The target was a winged helix-turn-helix domain-containing protein from Baekduia.

Target sequence: MKDLLNSHRRDTRMGEHEDVWSGPGSMLDPDFLSALGHPARLQALVLFEQRPASARELAALVDLSPSATLYHVRKLRDAGLIEQVDSRQRRAFVERVWRTSTTGWADVERMLTDVAARTP

Starting antibody Fv, numbered sequentially along each chain: VH: EVQLVESGGGLVQPGGSLRLSCAASGFLVLLKNIHWVRQAPGKGLEWVASILPILGLISYADSVKGRFTISADTSKNTAYLQMNSLRAEDTAVYYCAREDRSRYERPPIKVLAYWGQGTLVTVSS VL: DIQMTQSPSSLSASVGDRVTITCRASQSISNYLAWYQQKPGKAPKLLIYSASSLQSGVPSRFSGSRSGTDFTLTISSLQPEDFATYYCQQSYSSRTTFGQGTKVEIK

The predicted pose of the binder on its target:
């Protein structure tokens, strides 16, 4: 009988549905689990998976202050779930552009899909 | 296995209303861009609407804006298309499709990789 | 909206022929173009994404190419099962659009 920690998916990855992925952002890593502890972080992962975007662009879509948004982006970065792919010069500062990690997101999506399939 | 199943099609008079459902399995509707695409008899494909529920992002084709409403019930893992003020030109097979993204291209490429079987809507007196 | 113009509207060809279908975008769409095959009574099936990338499970006789705003789907050796209508789709805009379709008939 499969449990939540032994999730399997055949979405876009071949052969990985039998194994627990153990790299950066692993579901068993305390930093990975902490990174999923706020709804805005899941929204960030989806936005940055849709397209490269900045924390400012995320803040425009979620009802959070710029500082709260930056906090969540940093938590995702530290968990290895997002990575910087570009930067933009703004007047007084450099704006970082983020993308969601392919492998980290695949594990999160698989886990969430498996949990939902089991829940009545 | 990813599946999409449309339902709710049928015969309706002009000016009437109908609600289509797109029941999804194998993935979370909350996390994916879900599209409605229609095809009038003997005609080509026409994009109608899309929703990305977790971000609250919704788009409509000009031909249906103001008359159709796309929505999702994430607890039922289902997307909906509410069609009001129906016209004869709305007669079509309506497909729902899931947007998928290639993660190897820069920037990522959007495609409709998963489609349902379609449901027929006929608007006729 | 971005207009996608396909040509020809229909064509007839023999098994083994090389077939080309062209799609032109009304503006630059980079490589954000996909090709779909649709058989009667069935949903469309993705063939090509990113203008030239072959979807998994699609026979290698299908290929796509880009030159500016002109995109081409090629079937190198037409097979009887390739009888279908083919559509291009731009995904550059969130308001995605399709070409009008090209019907391929087998003689």
């Amino acid at each position: 009988m499969k449990d939540l920690l032994n999730s399997h998916r055949r979405d876009t990855r071949m052969g990985e549905h039998e194994d627990v992925w153990s790299g950066p952002g692993s579901m068993l890593d305390p930093d990975f689990l902490s990174a999923l502890g706020h709804p805005a972080r899941l929204q960030a992962l989806v936005l940055f998976e849709q397209r490269p975007a900045s924390a400012r662009e995320l803040a425009a879509l979620v009802d959070l202050s710029p500082s709260a948004t930056l906090y969540h982006v940093r938590k995702l970065r530290d968990a290895g779930l997002i990575e910087q792919v570009d930067s933009r010069q703004r007047r007084a500062f450099v704006e970082r552009v983020w993308r969601t990690s392919t492998t980290g997101w695949a594990d999160v999506e698989r886990m969430l899909t498996d949990v939902a399939a089991r829940t009545p | 296995e990813v599946q999409l199943v449309e339902s709710g099609g049928g015969l309706v008079q002009p000016g009437g209303s109908l609600r289509l459902s797109c029941a999804a399995s194998g993935f979370l509707v909350l996390l994916k861009n879900i599209h409605w695409v229609r095809q009038a008899p003997g005609k080509g494909l026409e994009w109608v609407a899309s929703i990305l529920p977790i971000l609250g992002l919704i788009s409509y084709a000009d031909s249906v804006k103001g008359r159709f409403t796309i929505s999702a019930d994430t607890s039922k893992n289902t997307a909906y298309l509410q069609m009001n003020s129906l016209r004869a030109e709305d007669t079509a097979v309506y497909y729902c499709a899931r947007e998928d993204r290639s993660r190897y291209e820069r920037p990522p490429i959007k495609v409709l990789a998963y489609w349902g079987q379609g449901t027929l809507v006929t608007v006729s007196s | 909206d971005i207009q996608m113009t396909q040509s020809p509207s229909s064509l007839s060809a023999s098994v083994g022929d090389r077939v080309t279908i062209t799609c032109r975008a009304s503006q630059s769409i980079s490589n954000y173009l996909a090709w779909y095959q649709q058989k009667p009574g069935k949903a469309p099936k993705l063939l090509i994404y990113s203008a030239s990338s072959l979807q998994s499970g699609v026979p290698s006789r299908f290929s796509g190419s880009r030159s500016g705003t002109d995109f081409t789907l090629t079937i190198s050796s037409l097979q009887p099962e390739d009888f279908a209508t083919y559509y291009c789709q731009q995904s550059y805009s969130s308001r995605t659009t399709f070409g009008q379709g090209t019907k391929v008939e087998i003689k």

All structures and effects here came from computational prediction, and none was confirmed by experiment.

## Mutant 1

The first replacement was F to L at heavy-chain position 27, in CDR-H1, where the phenylalanine only grazed target T113. In silico, it lowered predicted affinity relative to the starting design, which stayed the parent.

The leucine grazed T113 too, but the binder shifted, gaining contacts through heavy-chain L31, K32 and N33 while losing packing through R101 and R103. The ring may have mattered for supporting the loop.

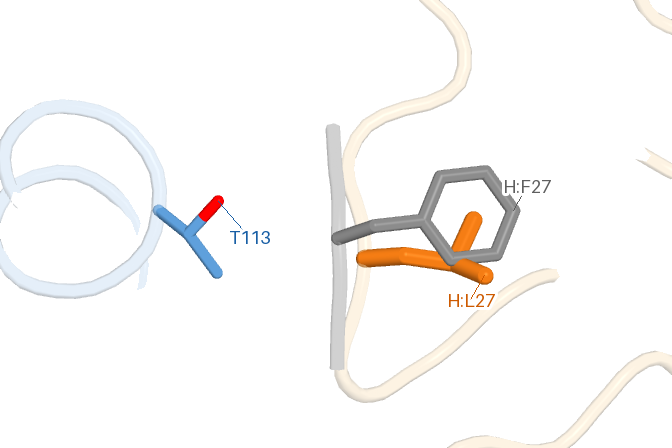
F to L at heavy-chain position 27 near target T113, with the old side chain gray, the new one orange and the target blue. The close-ups each come from a single predicted structure, whose polar contacts are dashed; the text follows the consensus of the predictions, so the two can differ.

## Mutant 2

R to L at heavy-chain position 106, in CDR-H3, replaced an arginine lying close to target R99. Our model estimated that this boosted binding, and the mutant became the parent.

The leucine packed against target V85, and in the adjusted pose heavy-chain P107 met target P52. Trading repulsion between positive charges for hydrophobic contact probably explained the gain.

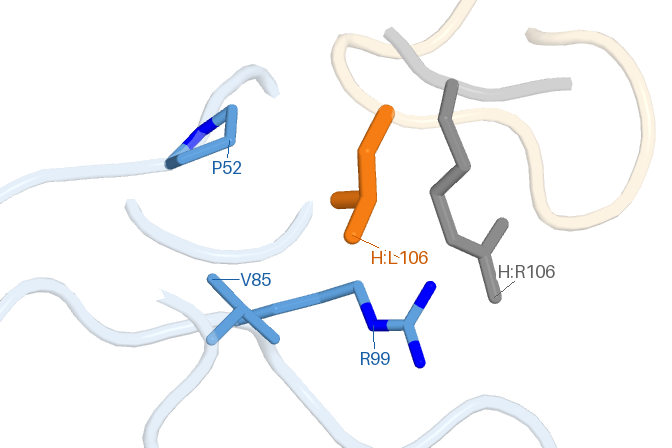
R to L at heavy-chain position 106, with target P52, V85 and R99.

## Mutant 3

Three heavy-chain replacements came together: L to I at position 31, L to D at 52 and R to K at 101. L31 had touched target L42 and W105, and L52 target V46 and Q50. R101 had lain against target E49 and Q50, hydrogen-bonding to the E49 backbone. Checked in silico, the set looked like a major downgrade and was dropped.

The model could not place this binder reliably. A charged aspartate beside V46 was a plausible culprit, but it was never tested alone.

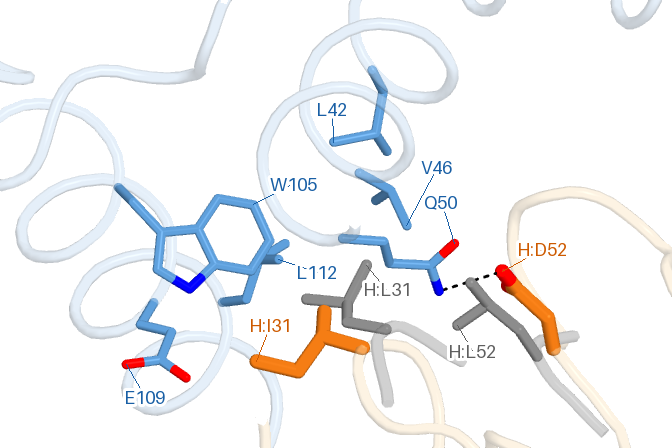
L to I at heavy-chain position 31 and L to D at 52, with target L42, V46, Q50, W105, E109 and L112.

## Mutant 4

Y to T at heavy-chain position 104 changed a CDR-H3 residue with no consistent target contact. With threonine in place, the binder roughly matched the parent in predicted binding, so the parent stayed.

The threonine found no steady partner either. The pose moved, and heavy-chain R103 gained a salt bridge to target E49 but also pressed against the like-charged target R99, effects that may have cancelled.

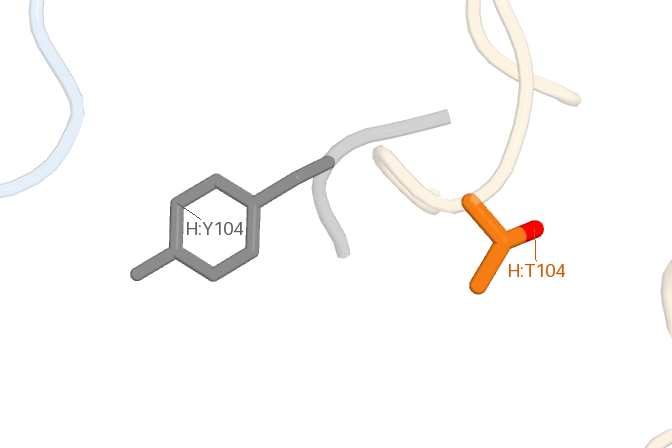
Y to T at heavy-chain position 104, with the parent overlaid on the new pose and no target residue near enough to draw.

## Mutant 5

L to F at heavy-chain position 52, in CDR-H2, enlarged a side chain resting on target V46 and Q50. Adding the ring made predicted binding much weaker, and it was not kept.

The phenylalanine reached the same residues, but the binder moved and heavy-chain P107 left target P52. Shape apparently mattered here as well as hydrophobicity.

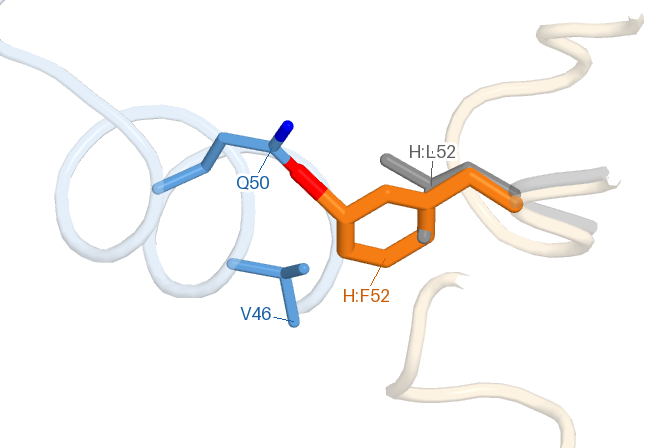
L to F at heavy-chain position 52, with target V46 and Q50 and the parent overlaid on the new pose.

## Mutant 6

L to Y at heavy-chain position 55 altered the CDR-H2 leucine covering target Q43, V46 and L47. In silico, expected affinity fell sharply, and the leucine stayed.

No dependable pose emerged to show why. One possibility was that the tyrosine hydroxyl suited this largely nonpolar patch poorly.

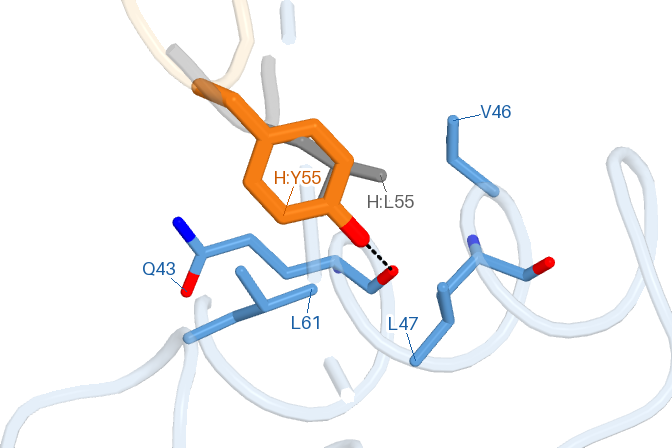
L to Y at heavy-chain position 55, with target Q43, V46, L47 and L61.

## Mutant 7

L to P at heavy-chain position 52 again changed the residue against target V46 and Q50. Our model estimated that this greatly diminished binding, so the parent was retained.

The binder's placement became uncertain. Proline has less reach than leucine and restricts the backbone, so it may have distorted CDR-H2.

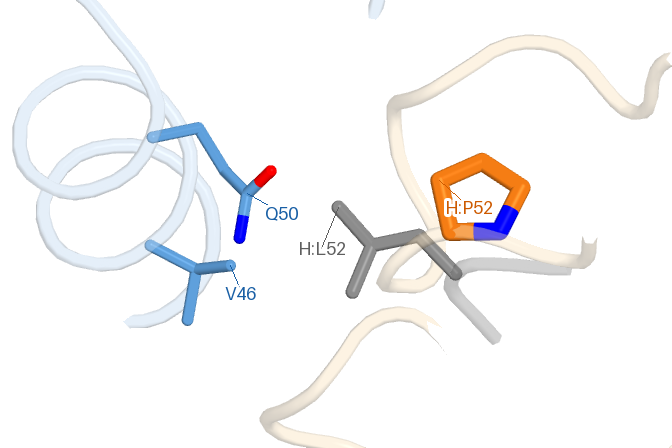
L to P at heavy-chain position 52, overlaid on the parent's pose, with target V46 and Q50.

## Mutant 8

This mutant combined heavy-chain L to Y at position 28, I to V at 54 and L to S at 55. L28 had touched target L112 and T113, and L55 target Q43, V46 and L47. I54 had packed against target L42, Q43 and V46, with a backbone hydrogen bond to Q43. In the computed comparison it looked like a steep downgrade and was discarded.

There was no trustworthy pose. Shrinking both CDR-H2 side chains could have removed hydrophobic packing, though the tyrosine might also have contributed.

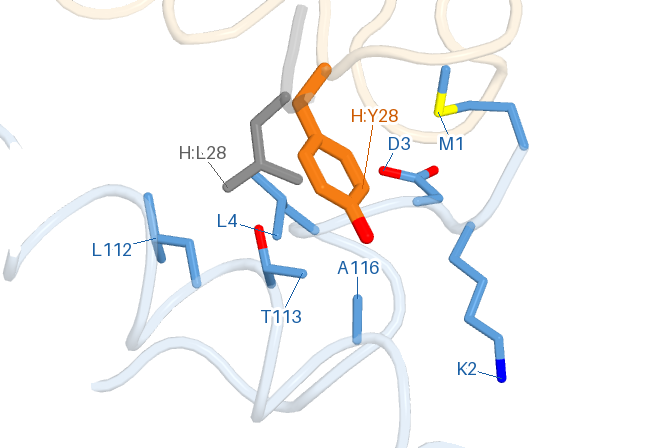
L to Y at heavy-chain position 28, with target residues including L112, T113 and A116.

## Mutant 9

Next came heavy-chain F to H at position 27, L to I at 28 and I to H at 54. The old residues had respectively brushed target T113, packed against L112 and T113, and covered L42, Q43 and V46. With these in place, the binder was predicted to underperform the parent by a wide margin and was set aside.

The model settled on no convincing pose. A polar histidine against L42 and V46 seemed unfavorable, but could not be singled out.

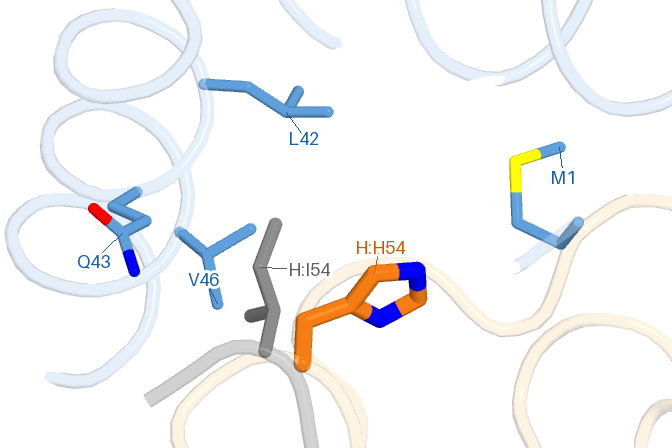
I to H at heavy-chain position 54, overlaid on the parent's pose, with target M1, L42, Q43 and V46.

## Mutant 10

P to L at heavy-chain position 108 replaced a CDR-H3 proline that skimmed target E49 through P52. Adding leucine made little difference to modelled binding, and the proline was kept.

The leucine packed against target Q50 and R51. As the pose shifted, heavy-chain K110 hydrogen-bonded to Q50 while R101 lost its packing there, suggesting an even trade.

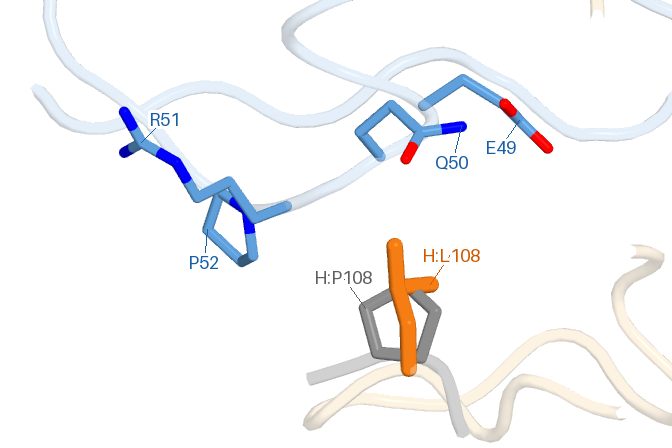
P to L at heavy-chain position 108, with target E49, Q50, R51 and P52.

## Mutant 11

The heavy-chain replacements were G to S at position 26, L to F at 31 and I to L at 54. G26 had grazed target T113, L31 had touched target L42 and W105, and I54 had covered target L42, Q43 and V46. In silico, the combination lowered predicted affinity, and the parent stood.

S26 and L54 kept their predecessors' contacts, while F31 held target W105 but exchanged L42 for L112. The binder shifted and heavy-chain P107 lost target P52. Altered side-chain shapes may have unseated it, with no one replacement clearly responsible.

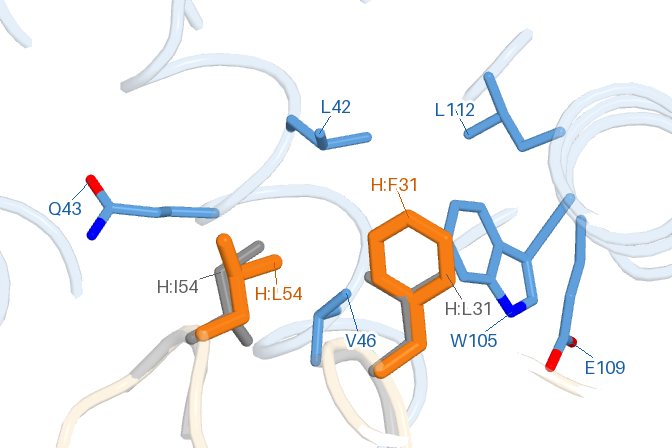
I to L at heavy-chain position 54 and L to F at 31, with target L42, Q43, V46, W105, E109 and L112 and the parent overlaid on the new pose.

## Mutant 12

R to L at heavy-chain position 101 replaced the CDR-H3 arginine that lay along target E49 and Q50 and hydrogen-bonded to the E49 backbone. Our model estimated stronger binding, making this the new parent.

The leucine gave up the hydrogen bond but kept the packing, and a shift brought heavy-chain P108 against Q50. Polar side chains have nonpolar stems, which leucine could probably cover without the cost of partly burying a charge.

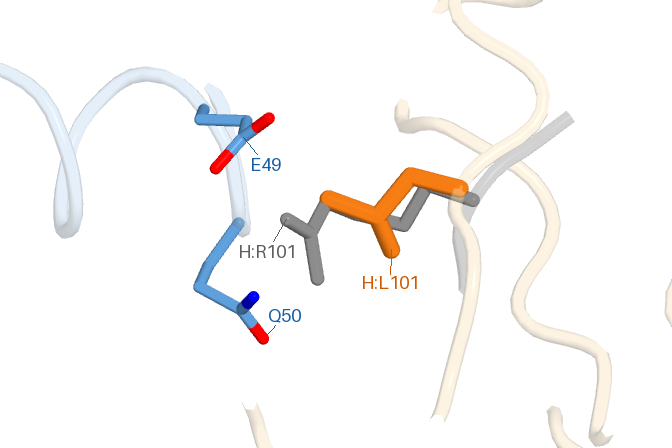
R to L at heavy-chain position 101, with target E49 and Q50.

## Mutant 13

This mutant carried heavy-chain L to K at position 28, L to Y at 106 and K to P at 110. L28 had touched target L112 and T113, L106 had sat against target P52, V85 and R99, and K110 had brushed target Q50. Checked in silico, it looked like a large downgrade and went no further.

Without a reliable pose, the cause stayed open. Charge beside L112, extra bulk near V85 and a constrained CDR-H3 backbone were all candidates.

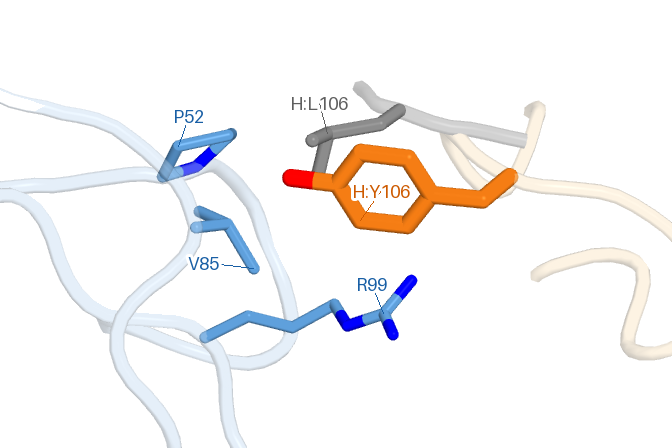
L to Y at heavy-chain position 106, overlaid on the parent's pose, with target P52, V85 and R99.

## Mutant 14

Here the heavy chain received K to R at position 32, P to T at 53 and L to F at 57. K32 had formed a salt bridge with target E109, P53 had made no steady contact, and L57 had just reached target L61. With these in place, the binder was predicted to outperform the parent, and all three were carried forward.

R32 kept the salt bridge, T53 still lacked a steady partner, and F57 packed against target L47 and L61. That added hydrophobic contact was the most visible explanation, though no mutant isolated it.

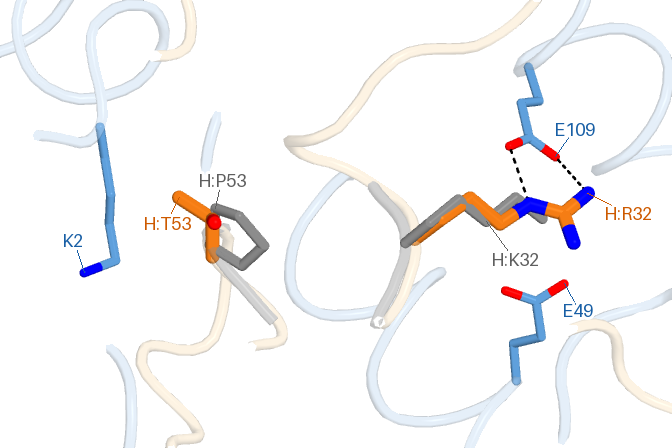
K to R at heavy-chain position 32 and P to T at 53, with target K2, E49 and E109.

## Mutant 15

L to W at heavy-chain position 55 revisited the leucine on target Q43, V46 and L47. Adding tryptophan left expected binding about the same, so the parent stayed.

The tryptophan kept Q43 and L47, lost V46, reached target L58, L61 and V62, and hydrogen-bonded to the Q43 backbone. Heavy-chain N33 gained a hydrogen bond to target Q50, but F57 lost L61, so the rings may have competed for that surface. Bulk alone therefore seemed unlikely to explain the tyrosine result, although that mutant had a different parent.

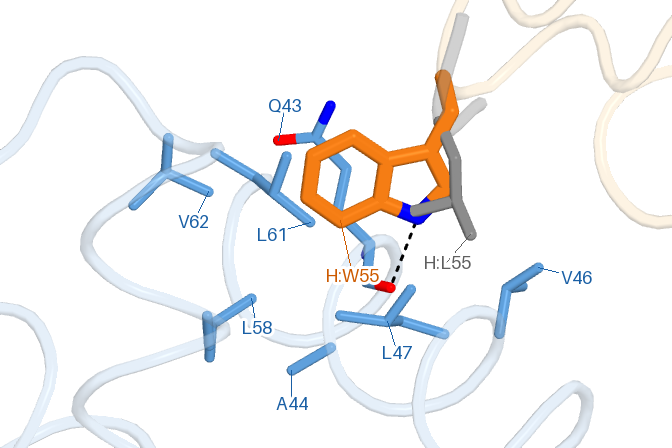
L to W at heavy-chain position 55, with target Q43, A44, V46, L47, L58, L61 and V62.

## What the predictions favored

The best design was mutant 14, with a confidently modelled interface and far better predicted binding than the start. It carried heavy-chain R32, T53, F57, L101 and L106, with the light chain unchanged.

Final sequence: VH: EVQLVESGGGLVQPGGSLRLSCAASGFLVLLRNIHWVRQAPGKGLEWVASILTILGFISYADSVKGRFTISADTSKNTAYLQMNSLRAEDTAVYYCAREDLSRYELPPIKVLAYWGQGTLVTVSS VL: DIQMTQSPSSLSASVGDRVTITCRASQSISNYLAWYQQKPGKAPKLLIYSASSLQSGVPSRFSGSRSGTDFTLTISSLQPEDFATYYCQQSYSSRTTFGQGTKVEIK

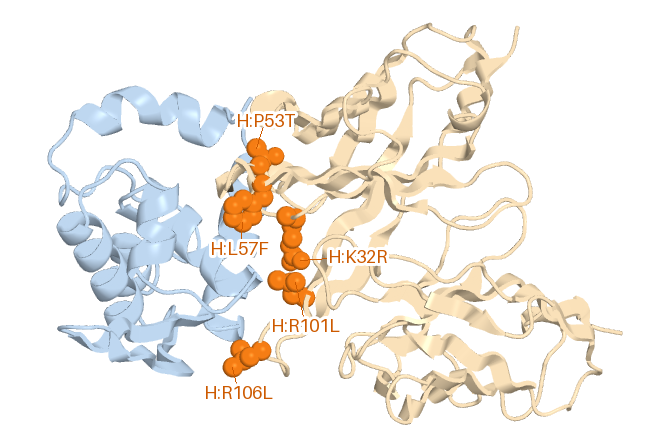
The final complex, with the target pale blue, the binder pale orange and side chains that differ from the start as orange spheres.

The predictions favored a mostly hydrophobic heavy-chain surface. In CDR-H2, L52, I54 and L55 covered the target helix around V46, and F57 extended the patch to target L61. In CDR-H1, L28 met target L112 and T113, L31 met target W105, and a positive residue at 32 paired with target E109. In CDR-H3, leucine beat arginine at both 101, against target E49 and Q50, and 106, against target P52 and V85. Heavy-chain R103 and P108 added contacts, while positions 104 and 108 each tolerated a replacement.

On the heavy chain, the models argued against positive charge at 106, phenylalanine or proline at 52, tyrosine at 55 and leucine at 27. Every mutant that changed 28, 31 or 54 also fared worse, but only in combinations, so keeping those residues was a more tentative preference.